# A nanobody against amicyanin, substitution by substitution

The target, amicyanin from Roseovarius: MILKRRQFLACSGAALAVPARAHDKSFTVVIRSFSFEVPESELHPTDKVTFVNHDIAAHTASAIDGSWDTGILEKGESITLTIAQGWIGDFYCVFHPNMTGTLLIGSL

The starting nanobody (VHH): QVQLQESGGGLVQAGGSLRLSCAAAGRTISRYNTGWFRQAPGKEREFVGTMTLGGIITYYADSVKGRFIISRDNAKNTVYLQMNSLKPEDTAVYYCAALVGGLKSDSGAAYWGQGTQVTVSS

The two are predicted to dock like this:
Amino acid sequence: MILKRRQFLACSGAALAVPARAHDKSFTVVIRSFSFEVPESELHPTDKVTFVNHDIAAHTASAIDGSWDTGILEKGESITLTIAQGWIGDFYCVFHPNMTGTLLIGSL
Amino acid sequence: QVQLQESGGGLVQAGGSLRLSCAAAGRTISRYNTGWFRQAPGKEREFVGTMTLGGIITYYADSVKGRFIISRDNAKNTVYLQMNSLKPEDTAVYYCAALVGGLKSDSGAAYWGQGTQVTVSS
């Protein structure tokens, strides 16, 4: 009787299912041409997100509910935030209200 | 880079009011989200309220909602905390902070003031 390779890998599947390391990841939002280039990946509490402004104009990334905010980013400035419980994904620039973006923020 | 200085604390009777000021120097206060925090003796520092840098959105802890009001005067480079209907439980050192990241947690505080004592007697 021969176990299928998948059943043998199921004994090892716990090692393949160690996605706990998916947290503490780093992501980047590039601000350019009055828009946010937002990663398509799902982010979780403890992950880091860096906002970098490549425009001459100053920008913010400000959650629409006010739960988080990068502060003002001048030309070439960046900031790294750590995602926290209760943060929402929808954000905008306070100086350019039609300049919007959405982070996909999941649970732990 | 920004220096914050709280003032306006003191002794007040329960049911009374105080207005705290958070004056900024070195940078314009409207560049920052501004939070108020407080720490009672033997307790952890707790969130009181936040005004976002746009000046439109405010948050308050449930314990102060409806009694405390945050406002800002950009010409005076100052954020205020109007505290009404004060209770003995409001006795604490009050801090203002410039916030980046989380706006409801002291972990988001990039710059702190030195604090001002508020004492509410019964």

The site on amicyanin consisted mostly of loops. Its centre was the stretch from I64 to E74, with T60, V94 and F95 nearby, along with A84, W87 and the strand residues I79, L81 and Y92. Numbering is sequential along each chain and follows no antibody scheme.

The starting nanobody used all three of its binding loops. In CDR1, R31 met target I72 and E74, and N33 lay against target D69. In CDR2, L53 covered target T60, G71 and V94, while Y59 hydrogen-bonded to the target backbone from D65 to S67. In CDR3, V100 rested on target T70 and I79, and G101 and L103 made backbone-to-backbone hydrogen bonds with target D69 and S67, respectively.

Every structure and binding effect described here was predicted by computation, not measured.

## Design 1: R31K

Replacing R31 in the binder's CDR1 with lysine caused a large decrease in predicted affinity. The arginine had lain against target I72 and formed a salt bridge with E74, whereas the lysine variant could not be placed reliably on the target. Positive charge alone was evidently not enough. Arginine reaches farther and ends in a flat group that can pair with a carboxylate while covering a nonpolar neighbour, which may be what this spot required.

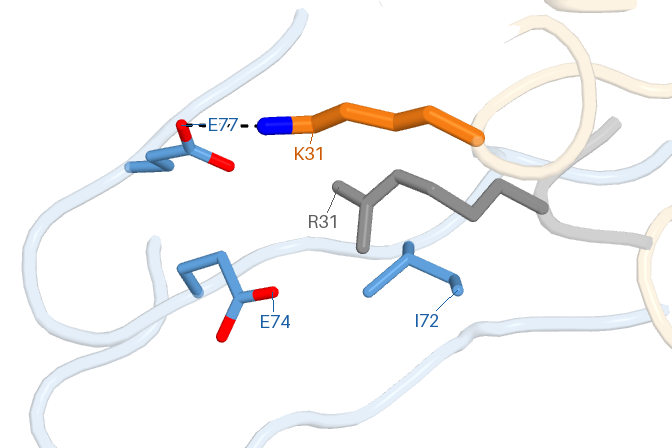
R31K beside target I72, E74 and E77, with the old side chain in gray, the new one in orange and target residues in blue. In every panel, a dashed line is a polar contact in that particular model; the description keeps to bonds found in a majority of the models.

## Design 2: G101R

With G101R in CDR3, predicted affinity fell far below that of the starting design. The glycine backbone had been hydrogen-bonded to that of target D69, and no dependable complex emerged with arginine. Such pairing draws two chains close together, so there may have been no room for a long side chain.

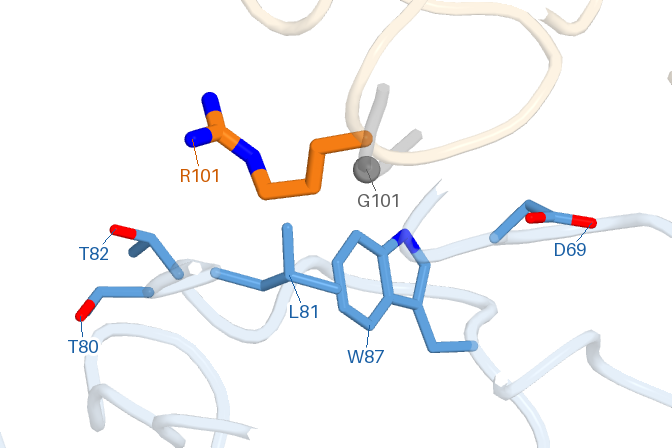
G101R laid onto the earlier design's pose, near target D69, L81 and W87.

## Design 3: R31Y and L53H

Together, R31Y in CDR1 and L53H in CDR2 decreased predicted affinity sharply. Tyrosine could not supply the charge that had paired with target E74, and histidine brought a polar ring where leucine had covered target T60, G71 and V94. Either change could have been harmful, but their effects could not be separated, and the new binding geometry was too uncertain to interpret.

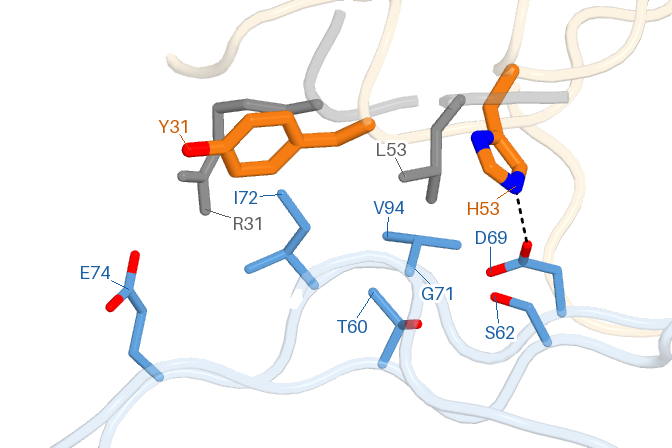
R31Y and L53H among target T60, G71, I72, E74 and V94.

## Design 4: G101L

The substitution G101L brought a steep decrease in predicted affinity. The backbone bond to target D69 could no longer be confirmed, because the nanobody had no well-defined position. An uncharged side chain had now fared as poorly as arginine, which suggested that the difficulty lay in bulk or backbone shape.

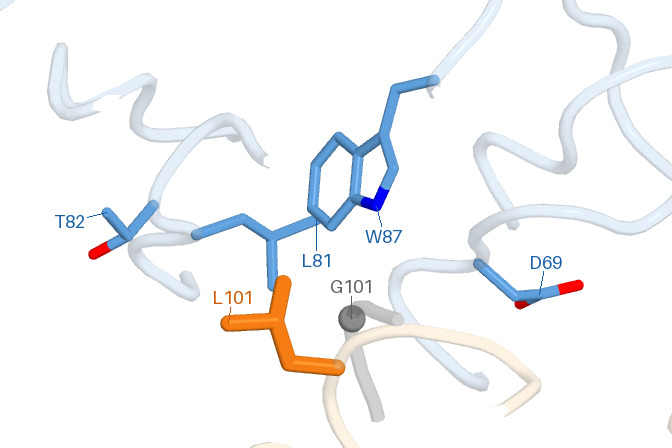
G101L superimposed on the earlier design's pose, with target D69, L81, T82 and W87.

## Design 5: G101P

Predicted affinity decreased greatly with G101P, and again no trustworthy complex was obtained. Proline lacks the amide hydrogen that other residues can donate, and its ring restricts the backbone, so it was a poor chemical match for pairing with target D69. Taken together, the arginine, leucine and proline variants suggested that the binder's CDR3 relied on glycine's small size or conformational freedom.

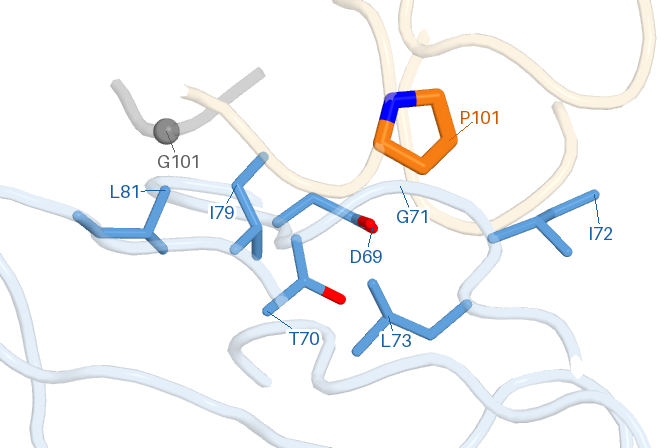
G101P laid onto the earlier design's pose, near target D69, T70, I79 and L81.

## Design 6: V100W

Enlarging the neighbouring CDR3 residue through V100W produced a large decrease in predicted affinity. Valine had fitted against target T70 and I79, but the tryptophan variant found no convincing way to sit on the site. Although an indole offers more nonpolar surface, it was probably too large to fit without displacing the adjacent backbone pairing.

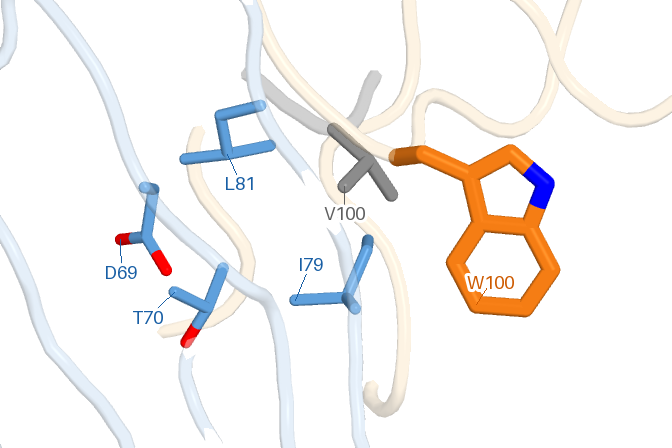
V100W with target D69, T70, I79 and L81.

## Design 7: L53F

L53F in CDR2 strongly decreased predicted affinity, leaving the starting nanobody as the best design so far. Leucine had rested on target T60, G71 and V94, and no reliable contacts could be assigned to phenylalanine. Since both side chains are hydrophobic, shape was the likelier issue: a rigid, flat ring may not follow a surface that suits a branched aliphatic group.

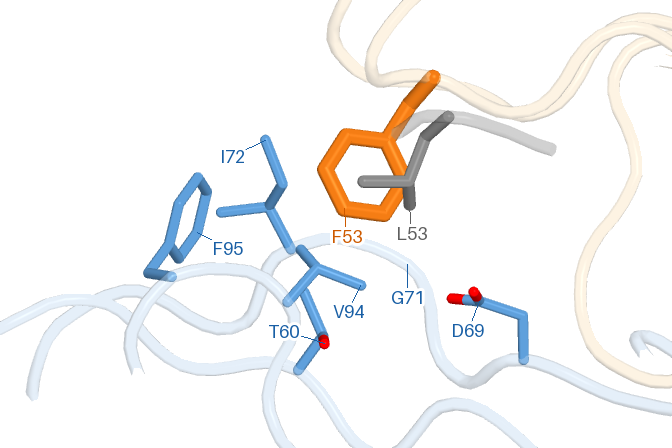
L53F amid target T60, G71, I72, V94 and F95.

## Design 8: T28S and G54L

The combination of T28S in CDR1 and G54L in CDR2 increased predicted affinity. Binder position 28 made no lasting contact as either threonine or serine. Position 54, which had made none as glycine, now reached target V94 and F95, and binder K104 gained a hydrogen bond to the backbone of target D65.

Leucine was a natural partner for this nonpolar patch, though replacing glycine may also simply have steadied the loop. Neither substitution was tried alone, so the gain belonged to the pair, and both were carried forward.

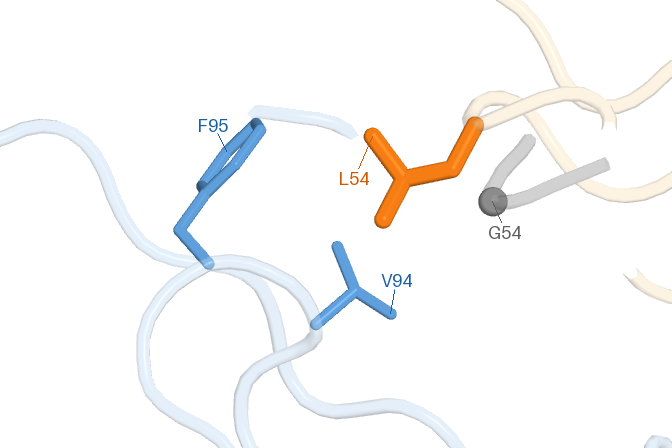
G54L next to target V94 and F95.

## Design 9: I57R

Adding I57R in CDR2 increased predicted affinity over design 8 and gave the new best design so far. Isoleucine had only grazed target Y92, whereas arginine hydrogen-bonded to the backbone of target I64. Nearby, binder L53 settled against target T60, and binder I56 against target V94. A polar residue may have suited this position better than a hydrophobic one with little to cover, and the adjustment of its neighbours may also have helped.

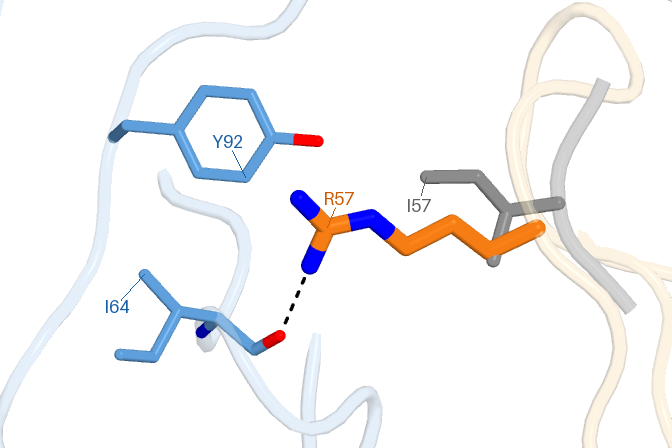
I57R with target I64 and Y92.

## Design 10: L53M

A large decrease in predicted affinity followed L53M, and the substitution was dropped. In design 9, binder L53 had lain against target T60, G71 and I72. Methionine touched the same residues, although binder I56 lost its contact with target V94. These small differences did not explain so large an effect. Possibly the flexible, unbranched methionine held CDR2 in place less well than leucine.

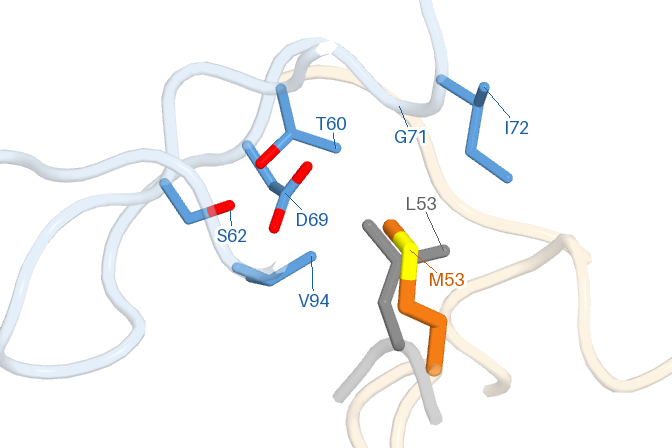
L53M near target T60, G71, I72 and V94.

## Design 11: G102S

Predicted affinity increased when G102S was introduced into CDR3 of design 9. Glycine had made only glancing contact with target S67, W68 and W87, while serine formed a hydrogen bond to W87. Its small hydroxyl-bearing side chain apparently added a polar interaction without disturbing the backbone bonds of binder G101 and L103 on either side. This became the best design so far.

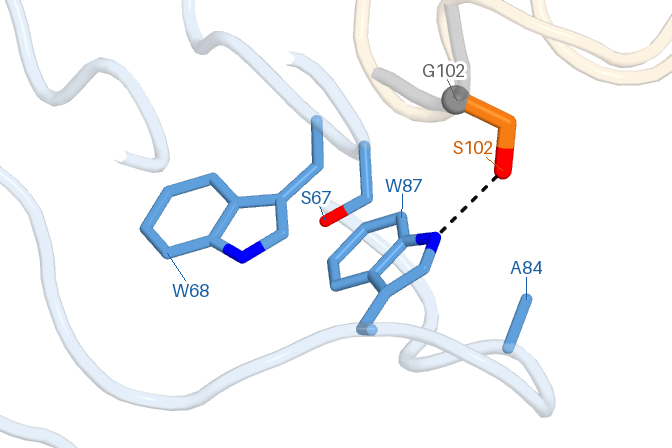
G102S beside target S67, W68, A84 and W87.

## Design 12: G101R and S102G

Combining G101R with the reversion S102G decreased predicted affinity far below that of design 11. Binder G101 had paired with target D69 and binder S102 with target W87, but the variant had no credible bound arrangement. Restoring glycine one position along did not make up for its loss at 101. The outcome agreed with design 2, although losing the serine may have added to the cost.

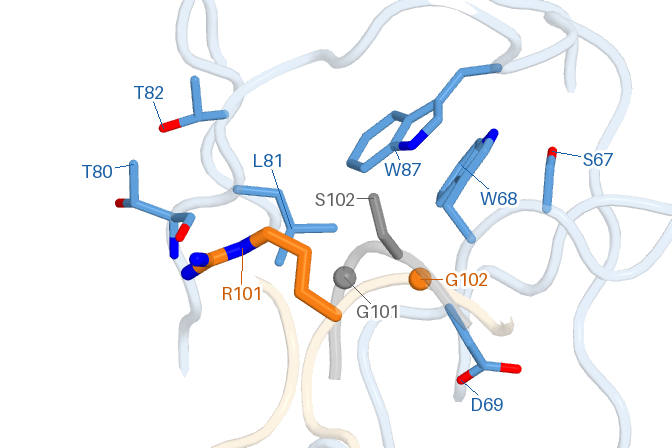
G101R and S102G laid onto the earlier design's pose, with target S67, W68, D69, L81 and W87.

## Design 13: L53A

Shortening the CDR2 side chain through L53A greatly decreased predicted affinity. Alanine kept the contact with target I72 but no longer reached T60 or G71. Binder L54 gained a contact with target I72, and binder R57 a hydrogen bond to target Y92, yet these did not compensate. With smaller, aromatic and unbranched replacements all disfavoured, position 53 appeared to need leucine's particular size and shape.

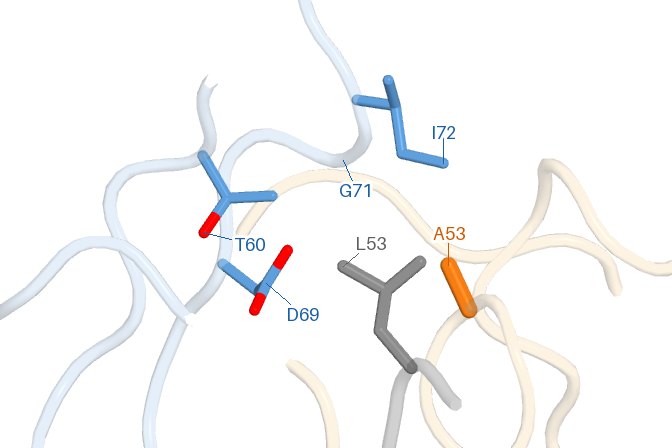
L53A with target T60, D69, G71 and I72.

## Design 14: N33K

N33K in CDR1 led to a severe decrease in predicted affinity. In design 11, the asparagine both touched target D69 and hydrogen-bonded to it; with lysine, the nanobody's placement became uncertain. A positive charge beside an aspartate can be favourable, but lysine was probably too long for a space that a short amide already spanned.

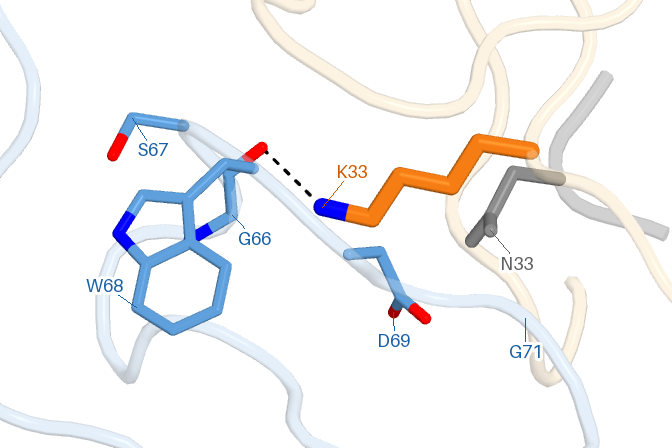
N33K near target G66, S67, W68, D69 and G71.

## Design 15: N33L

With N33L, predicted affinity also decreased by a wide margin. Leucine, close to asparagine in size, stayed against target D69 but could not hydrogen-bond to it, and binder I56 lost contact with target V94. Covering a carboxylate without offering it a polar partner was a likely cost. The two replacements at position 33 suggested a need for both compactness and hydrogen bonding.

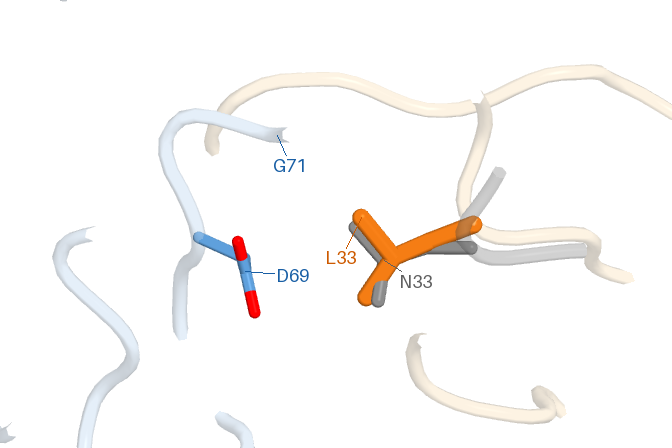
N33L beside target D69 and G71.

## Design 16: L54S and R57S

The CDR2 substitutions L54S and R57S left predicted affinity essentially unchanged and were not kept. Binder L54 had rested on target F95, while S54 only brushed target V94. Binder R57 had by this stage retained just a faint contact with target I64, and S57 had no persistent partner. The contact between binder I56 and target V94 also disappeared.

These losses cost little, which cautioned against crediting the gains of designs 8 and 9 to particular side-chain contacts. Removing the original glycine and isoleucine may have mattered more, although opposing effects of the two serines could not be excluded.

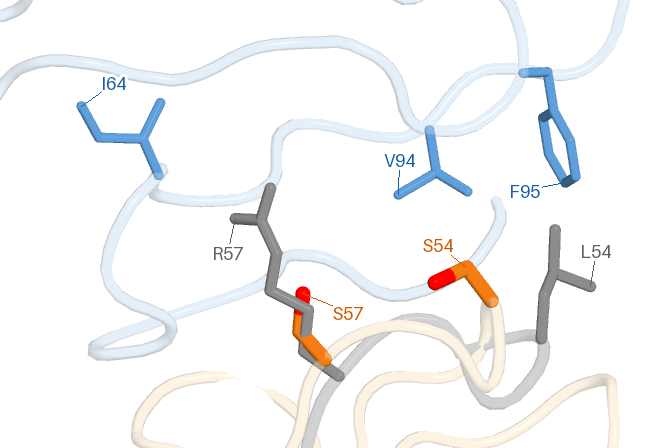
L54S and R57S with target I64, V94 and F95.

## The final design

Design 11 was the best overall. It carried T28S, G54L, I57R and G102S, its interface was modelled with confidence, and its predicted affinity was far above that of the starting nanobody.

Its sequence: QVQLQESGGGLVQAGGSLRLSCAAAGRSISRYNTGWFRQAPGKEREFVGTMTLLGIRTYYADSVKGRFIISRDNAKNTVYLQMNSLKPEDTAVYYCAALVGSLKSDSGAAYWGQGTQVTVSS

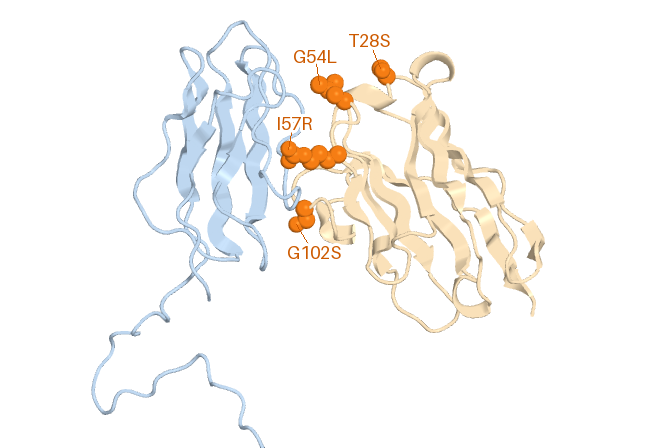
The whole final complex, with the target in pale blue, the binder in pale orange and the side chains that differ from the start as orange spheres.

## What amicyanin wants from a binder

The predictions favoured a CDR3 that ran backbone to backbone with the target loop, pairing binder G101 with target D69 and binder L103 with target S67. That arrangement went best with a compact valine at 100, against target I79, and a small hydrogen-bonding serine at 102, facing target W87.

Around this core, they favoured arginine at binder position 31 for target I72 and E74, asparagine at 33 for target D69, and leucine at 53 for target T60, G71 and I72. Binder I56, Y59 and K104 supplied further contacts but, like L103, were never varied. Positions 54 and 57 were more tolerant, accepting either leucine and arginine or a pair of serines.

The predictions argued against bulk at binder position 100, a large side chain or proline at 101, and a long or nonpolar residue at 33. Even the conservative substitutions R31K and L53M were costly, so at the core of this site the modelled affinity appeared to depend on a side chain's exact shape as well as its chemical class.